# Reading a minibinder's interface with DsrE

A lone tyrosine stands out among the valines, glutamates and loop backbone that make up much of this site on the sulfur reduction protein DsrE. Facing the site are helices 2 and 3 of a 90-residue minibinder.

Target sequence: MKVVFHIDELEKWSETGKNVKNLIKASPETTIVVSVNGIAITGYLDSANAEFLNLKEVVFHACANAMRANHVSESSLPEQVIVVPAGVLDLVELQSQGYAYIKP

Starting binder: SQLDRLYDQLQRLERRAERLEQRAEASERDPAANERNAGMAELLQAYAERLMGRIDRMRENGDFGEVPKLERNVRRLERKVERLQRLVNQ

Here is the predicted structure of the unmutated complex.
């Protein structure tokens, strides 16, 4: 099973983190992507999210367009975060590959 | 050239991710983790291919202003491949 969690609201980081951790426990075989755009991109810089961002079972995508709009430099991102050119395109491509879409 | 070096690095990273996918699929130790890790390896292979395609377009268009950004993205891919390798080896 494959899933992408979409975060585009800053206040949704905490809830998404809880949902992802619960999913890892309930379905350890699921491939999990977290794709972030909009103002939520600044959450990559928030130390409150550090534990979530260190989960090795999760692939994190950062929208380059959102980074530019919110002045987030690539050098400031955690090293495991993958930069994608456009967050909307990322979501379309993942869903076309059979990823379930969840926006908490 | 710098683009040639990055392209070669991406090919090596793609092959590493492909081998990790195969190793995860062949392992009998933790079937659930193996399935997840194989899916992650597939994502990293796709990302490497996208970055190689970006290099091809930069060569065709002669637009080399984004080389530093490309280098940073290649390093990020390398770090994620290394993290996946540790998961697969567990």
């Amino acid at each position: 099973m494959k899933v992408v969690f979409h975060i585009d609201e800053l206040e949704k980081w905490s809830e998404t983190g809880k949902n992802v951790k619960n999913l890892i426990k309930a379905s350890p075989e699921t491939t999990i992507v977290v794709s972030v755009n909009g103002i939520a991109i600044t959450g990559y810089l928030d130390s409150a999210n550090a534990e979530f961002l260190n989960l090795k079972e999760v692939v994190f995508h950062a929208c380059a367009n959102a980074m530019r709009a919110n002045h987030v430099s690539e050098s400031s991102l955690p090293e495991q975060v993958i930069v994608v050119p456009a967050g909307v395109l990322d979501l379309v491509e993942l869903q076309s590959q059979g990823y379930a879409y969840i926006k908490p | 050239s710098q683009l040639d070096r990055l392209y070669d690095q991406l090919q090596r990273l793609e092959r590493r991710a492909e081998r990790l996918e195969q190793r995860a699929e062949a392992s009998e130790r933790d079937p659930a983790a193996n399935e997840r890790n194989a899916g992650m390896a597939e994502l990293l292979q796709a990302y490497a291919e996208r970055l190689m395609g970006r290099i091809d377009r930069m060569r065709e268009n002669g637009d080399f202003g984004e080389v530093p950004k490309l280098e940073r993205n290649v390093r990020r891919l390398e770090r994620k491949v290394e993290r996946l390798q540790r998961l697969v080896n567990q």

All structures and binding changes here are computed by a structure prediction model, not measured. Each step alters the reference, meaning the best design so far. Target residues are labelled as such, and all others belong to the binder.

## Step 1: L43I/R76L/L87K

On helix 2, L43 rests against target V33, V59 and Y99. On helix 3, R76 hydrogen-bonds to the backbone of target E74, P78 and V81, and L87 touches target K56.

The predicted verdict is strongly destabilizing for binding, so the starting design remains the reference. The variant cannot be placed reliably. A leucine side chain cannot make arginine's hydrogen bonds, but any of the three substitutions could be responsible.

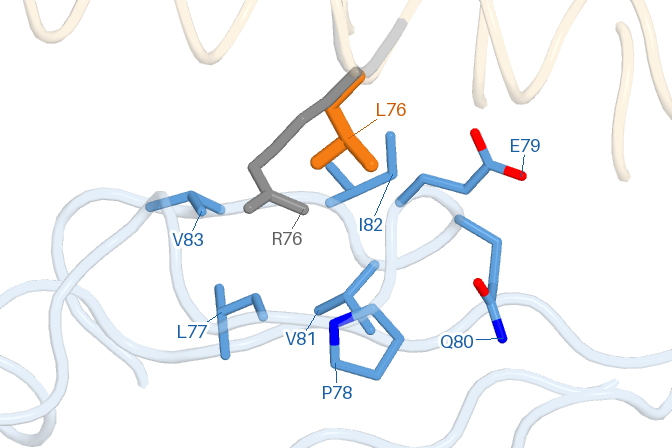
R76L laid onto the earlier pose near target L77 through V83, with the old side chain gray, the new one orange and target residues blue. The close-ups each come from a single predicted structure, whose polar contacts are dashed; some don't hold up in repeat predictions, and the text doesn't count them.

## Step 2: A33L/M40R/R50F

All three positions lie on helix 2. A33 grazes target P28, M40 lies against target E57 and V59, and R50 forms a salt bridge with target E93.

Relative to the reference, this variant is predicted to bind far worse. No dependable pose emerges. Putting a charge beside a valine and removing a salt bridge are both plausible costs, though they cannot be separated here.

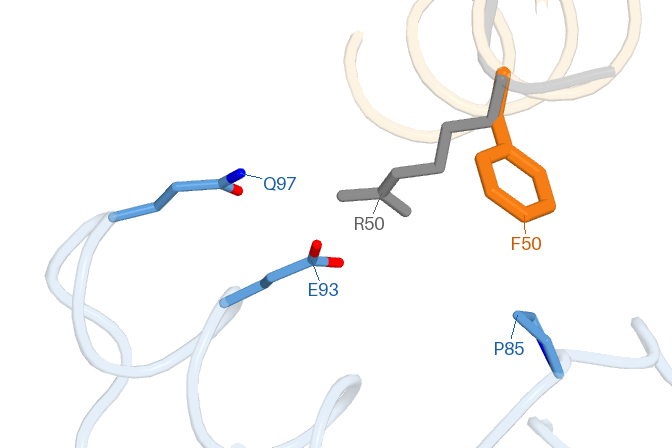
R50F laid onto the earlier pose, with target P85, E93 and Q97.

## Step 3: A32Y/N73F/K80Y

A32, on helix 2, sits against target P28 and E29. On helix 3, N73 brushes target E74 and V83, while K80 touches target V59 and hydrogen-bonds to the backbone of target V58.

One would expect this variant to bind much more weakly than the reference. The binder adopts a different pose, in which neither tyrosine holds a contact and F73 only skims target L89. Perhaps the original fit cannot accommodate three new rings together.

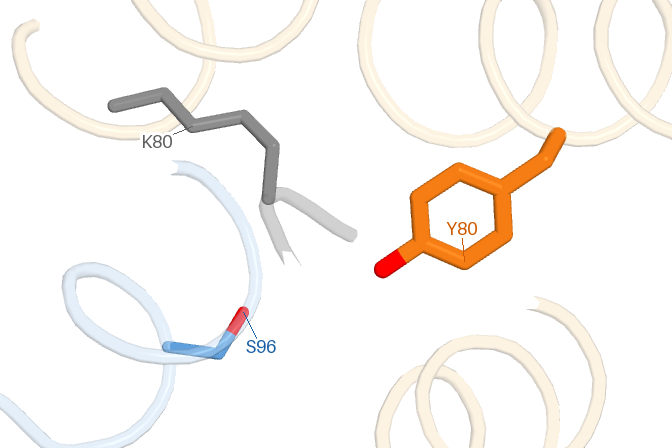
K80Y near target S96, with the old binder laid onto the new pose.

## Step 4: N73Q

N73, in light contact with target E74 and V83, grows by one carbon and keeps its amide.

The binder with N73Q roughly matches the reference in predicted binding, and the substitution is not kept. Q73 makes the same glancing contacts. Elsewhere, R86 no longer sits near the like charge of target K56, with no evident benefit.

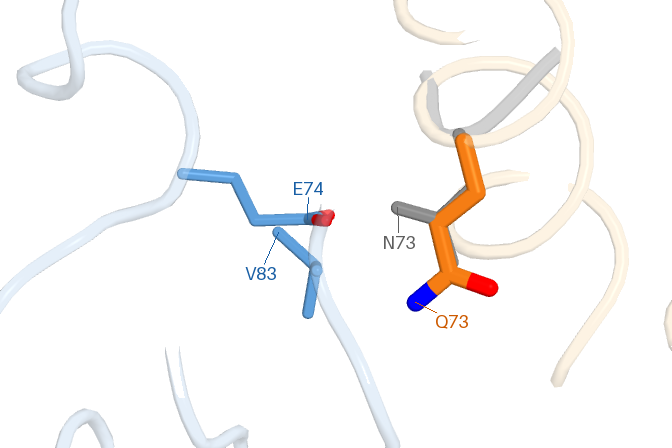
N73Q beside target E74 and V83.

## Step 5: Y47I

Y47, on helix 2, leans on target I82 and hydrogen-bonds to the backbone of target V83.

The computed verdict is destabilizing for binding, so tyrosine stays. I47 still reaches target I82, but the hydrogen bond disappears and L43 loses contact with target Y99. A short, branched side chain may fill this space less well than a ring, unsettling its neighbor too.

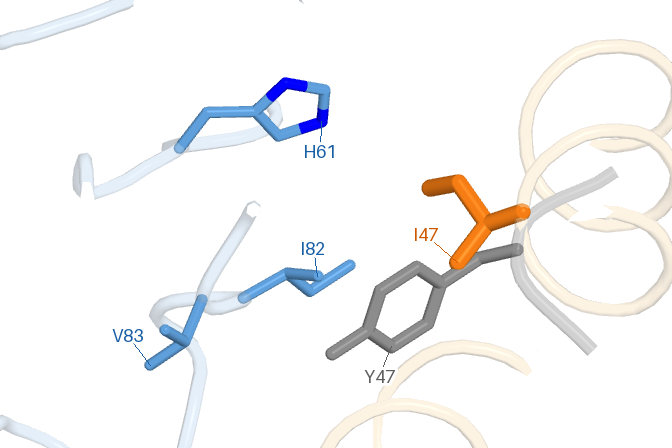
Y47I with target H61, I82 and V83.

## Step 6: L43R/Y47Q/K69R

L43 and Y47 together cover target V33, V59, I82 and Y99. K69, on helix 3, touches target E74 and lies near the positive charge of target R68.

Predicted binding is far worse than for the reference, and the model settles on no trustworthy pose. Covering a largely hydrophobic patch with charged and polar groups is a likely cost, because they must shed water to lie there, but no substitution is isolated.

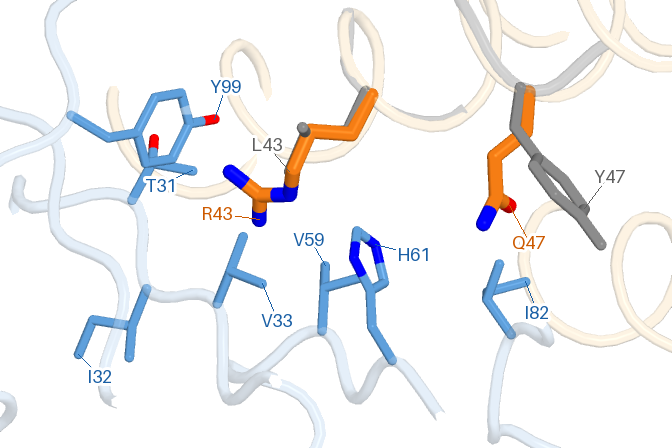
L43R and Y47Q laid onto the earlier pose, near target V33, V59, I82 and Y99.

## Step 7: R83P

R83, late in helix 3, hydrogen-bonds to the backbone of target N54 and rests on target Q80.

One would expect R83P to bind more tightly than the reference, and it becomes the new reference. P83 only brushes target K56. The contacts do not explain the gain, especially as proline usually strains a helix.

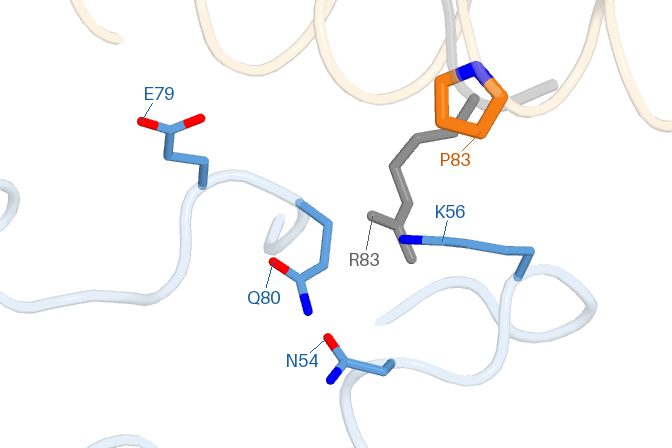
R83P with target N54, K56, E79 and Q80.

## Step 8: N61R

N61, on helix 2, has no lasting contact with the target.

The binder with N61R is predicted to be about level with the reference, which stays unchanged. R61 finds no partner either, so the added charge is probably too distant to matter.

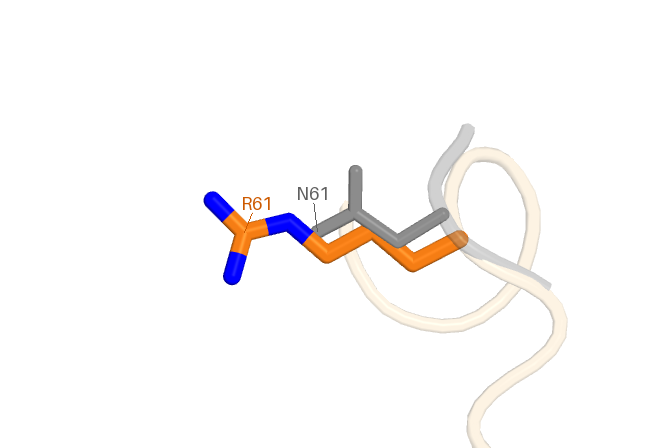
N61R, with no target residue near enough to draw.

## Step 9: R76Y

R76 lies against target L77 while donating hydrogen bonds to the backbone of target E74, P78 and V81.

The prediction is a large loss of binding, so arginine stays. The variant has no reliable placement. Arginine carries its donors on a slender, flexible chain, and a broad, rigid ring may simply not fit against this loop.

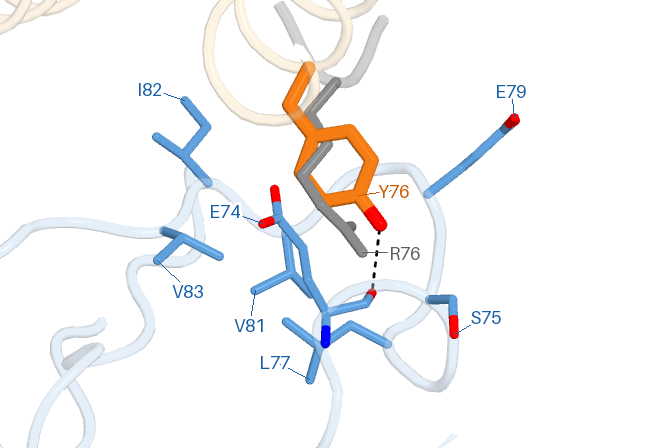
R76Y with target E74, L77, V81 and their neighbors.

## Step 10: K80N

K80 reaches from helix 3 to target V59 and the backbone of target V58.

Relative to the reference, K80N is predicted to bind better, and it is carried forward alongside R83P. N80 takes different partners, hydrogen-bonding to the backbone of target Q80 and touching target I82. A short, neutral amide may suit this gap because it costs less than lysine to bury and hold still.

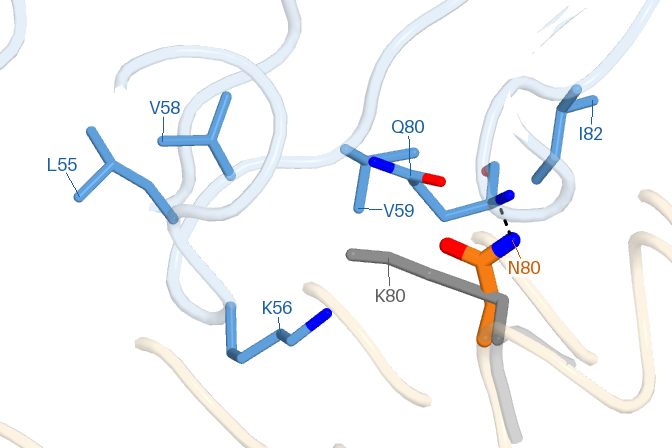
K80N with target V58, V59, Q80 and I82.

## Step 11: E35N/R36L/L43Q

On helix 2, E35 hydrogen-bonds to the backbone of target M1. R36 makes backbone hydrogen bonds with target E29 and T31 and contacts target T30 and E57. L43 covers target V33, V59 and Y99.

One would expect far weaker binding than the reference offers, and the set is dropped. With no credible pose to inspect, disturbed packing at position 36 and a polar group at position 43 are only candidate explanations.

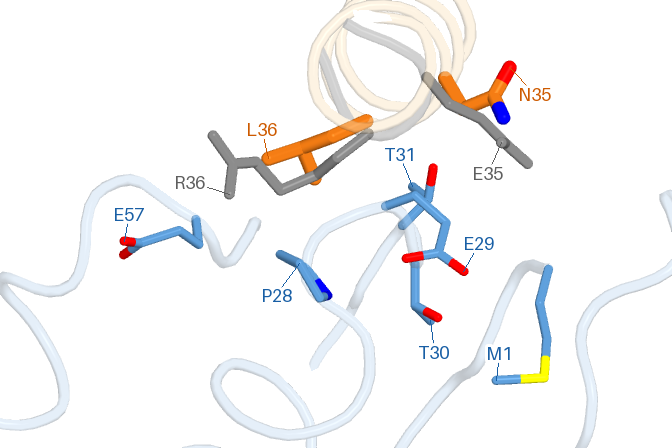
R36L and E35N with target M1, E29, T30, T31 and E57.

## Step 12: R36W/N80Q/L87G

R36 lies along target E29, T30 and T31, N80 engages target Q80 and I82, and L87 touches target K56.

This binder falls far short of the reference in predicted binding. Its pose changes: W36 meets target P85, L89, D90 and E93, binder Q80 hydrogen-bonds to target H61 while touching target I82, and G87 holds no contact. The new contacts apparently fail to replace the old arrangement.

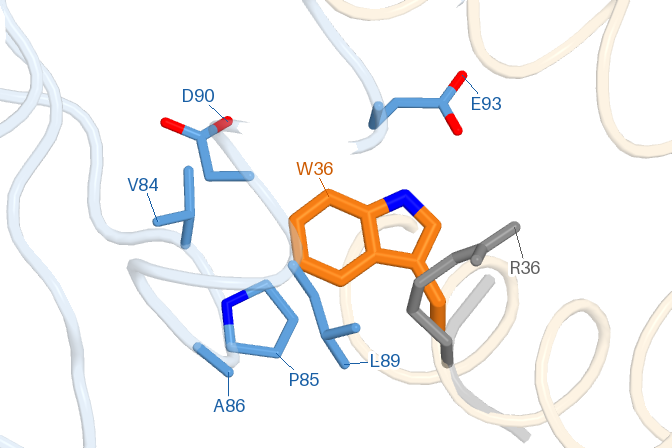
R36W near target P85, L89, D90 and E93, with the old binder laid onto the new pose.

## Step 13: M40I/R79V/P83R

M40 contacts target E57 and V59. On helix 3, R79 forms a salt bridge with target E79, and P83 now rests on target K56.

The computed verdict is stabilizing for binding, and this variant becomes the reference. I40 sits on target V59, and V79 on target E79 and Q80. The restored R83 hydrogen-bonds to the backbone of target L55 and touches target K56 and Q80.

The neighbors respond as well. R75 takes over the salt bridge to target E79, while R86 and L87 gain contacts with target K56 and E57, respectively. Helix 3 may be better seated, but the credit belongs to the three substitutions as a set.

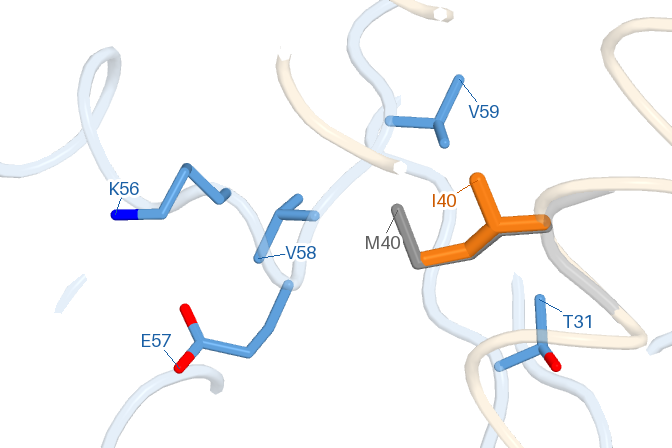
M40I with target T31, E57 and V59.

## Step 14: A33R

A33 sits at the rim of the interface, just grazing target P28.

Relative to the reference, A33R is predicted to bind about the same, and it is not adopted. R33 makes the same faint contact, suggesting that most of its extra length stays in solvent.

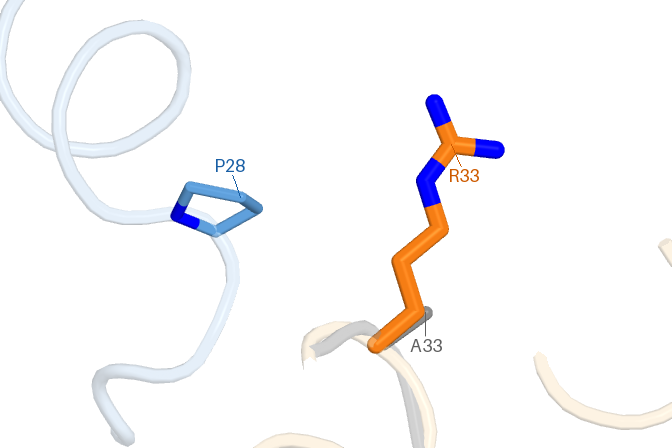
A33R beside target P28.

## Step 15: N80Y

N80 holds a hydrogen bond to the backbone of target Q80 and lies against target I82.

One would expect N80Y to bind more weakly than the reference, so asparagine stays. Y80 touches target V59, Q80, V81 and I82 and hydrogen-bonds to the backbone of target F60 and Q80. However, V79 loses target Q80 and R86 loses target K56. The ring may win its own contacts by pushing the surrounding helix away.

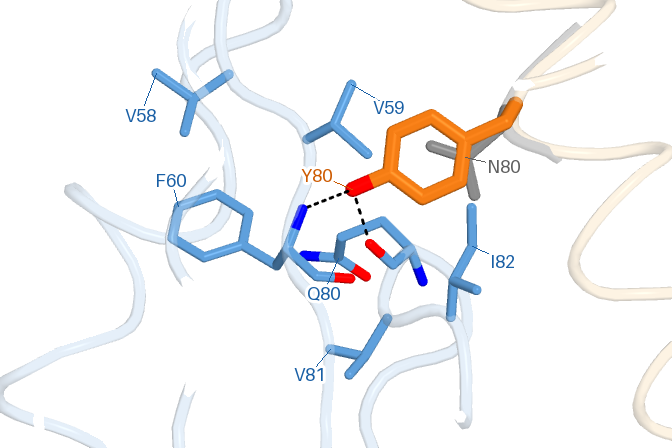
N80Y with target V59, F60, Q80, V81 and I82.

## Step 16: R76A

R76 hydrogen-bonds to the backbone of target E74, P78 and V81 and lies against target L77 and V83.

The binder with R76A is modelled as roughly equal to the reference, which keeps its arginine. A76 only skims target E79, V81 and I82, but R72, one helical turn away, picks up the same backbone partners. Alanine probably leaves room for this rescue, whereas the tyrosine of step 9 may block it.

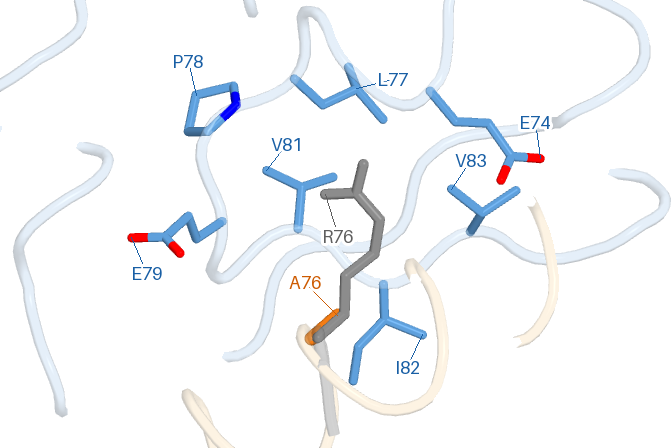
R76A with target E74, P78, E79, V81 and I82.

## Step 17: A33S/Y47F/R83H

A33 brushes target P28. Y47 contacts target I82 and the backbone of target V83, while R83 engages target K56, Q80 and the backbone of target L55.

The predicted verdict is about neutral for binding, and the reference stands. S33, F47 and H83 keep contact with target P28, I82 and K56, respectively, but both hydrogen bonds to backbone vanish. R50 trades its salt bridge with target E93 for contact with target V84, and R72 gains target S75. Read beside step 5, this suggests that the ring at position 47 matters more than its hydroxyl, although the accompanying substitutions could mask a cost.

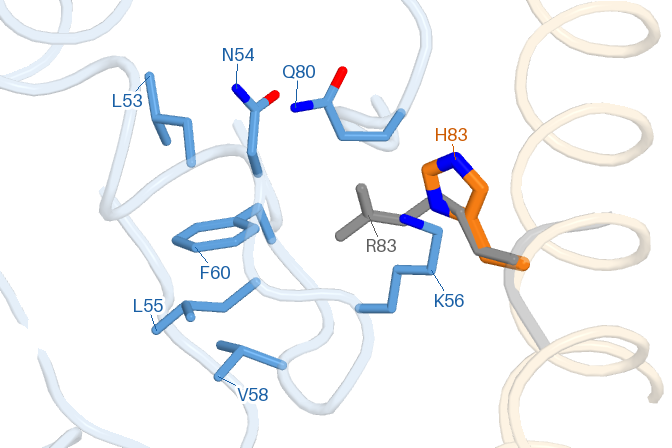
R83H with target L55, K56 and Q80.

## Step 18: A33W/R76W/V79L

A33 lies near target P28, R76 bonds to the backbone of target E74, P78 and V81, and V79 rests on target E79 and Q80.

Against the reference, predicted binding is far worse, and no pose can be trusted. Tryptophan at position 76 may crowd the loop, as tyrosine seems to, but the other two substitutions could contribute.

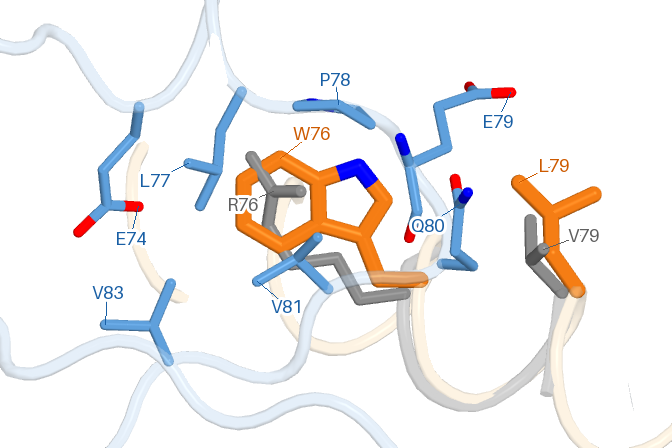
R76W and V79L laid onto the earlier pose, near target E74, P78, E79, Q80 and V81.

## Step 19: R86Q

R86, near the end of helix 3, lies against target K56, another positively charged residue.

One would expect R86Q to bind about as tightly as the reference, and it is not kept. Q86 preserves the contact, while K69 comes near the like charge of target R68. The charge at position 86 seems to matter little.

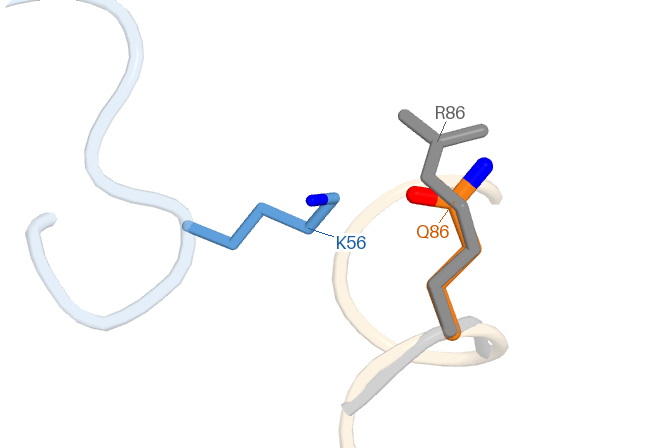
R86Q beside target K56.

## What this target wants from a binder

The best design is the reference from step 13, predicted to bind far better than the start. It carries M40I/R79V/K80N, with position 83 back to its original arginine.

Final binder: SQLDRLYDQLQRLERRAERLEQRAEASERDPAANERNAGIAELLQAYAERLMGRIDRMRENGDFGEVPKLERNVRRLEVNVERLQRLVNQ

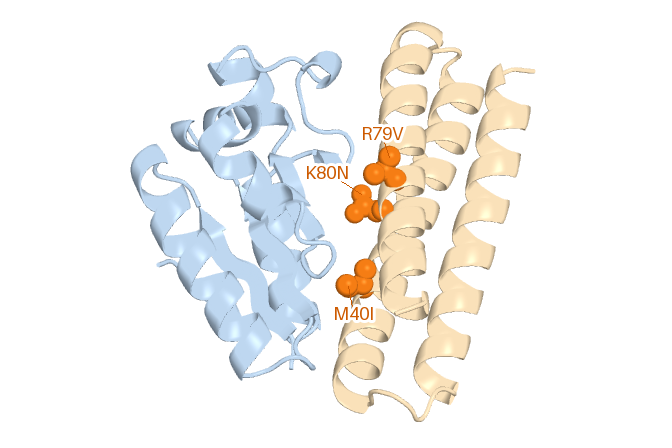
The final complex, with the target pale blue, the binder pale orange and side chains that differ from the start as orange spheres.

On helix 2, the predictions favor nonpolar cover for the target's strands: isoleucine at 40 on target V59, leucine at 43 on target V33, V59 and nearby Y99, and an aromatic ring at 47 on target I82. A32, E35 and R36 hold the region around target E29. Of these positions, only 47 is tested alone, so the other preferences are tentative.

On helix 3, they favor hydrogen-bond donors that fit the target's exposed backbone. That means arginine at 76, or room for R72 to replace it, and a compact asparagine at 80. Valine at 79 and arginine at 83 work as part of a combination, with R75 pairing with target E79. Positions 33, 61, 73 and 86 each tolerate some change without a predicted gain.

The predictions argue against rings at 76 and 80, isoleucine at 47 and, less certainly, polar or charged residues at 40 and 43. They favor side chains that leave their neighbors well seated, even over those that make more contacts of their own.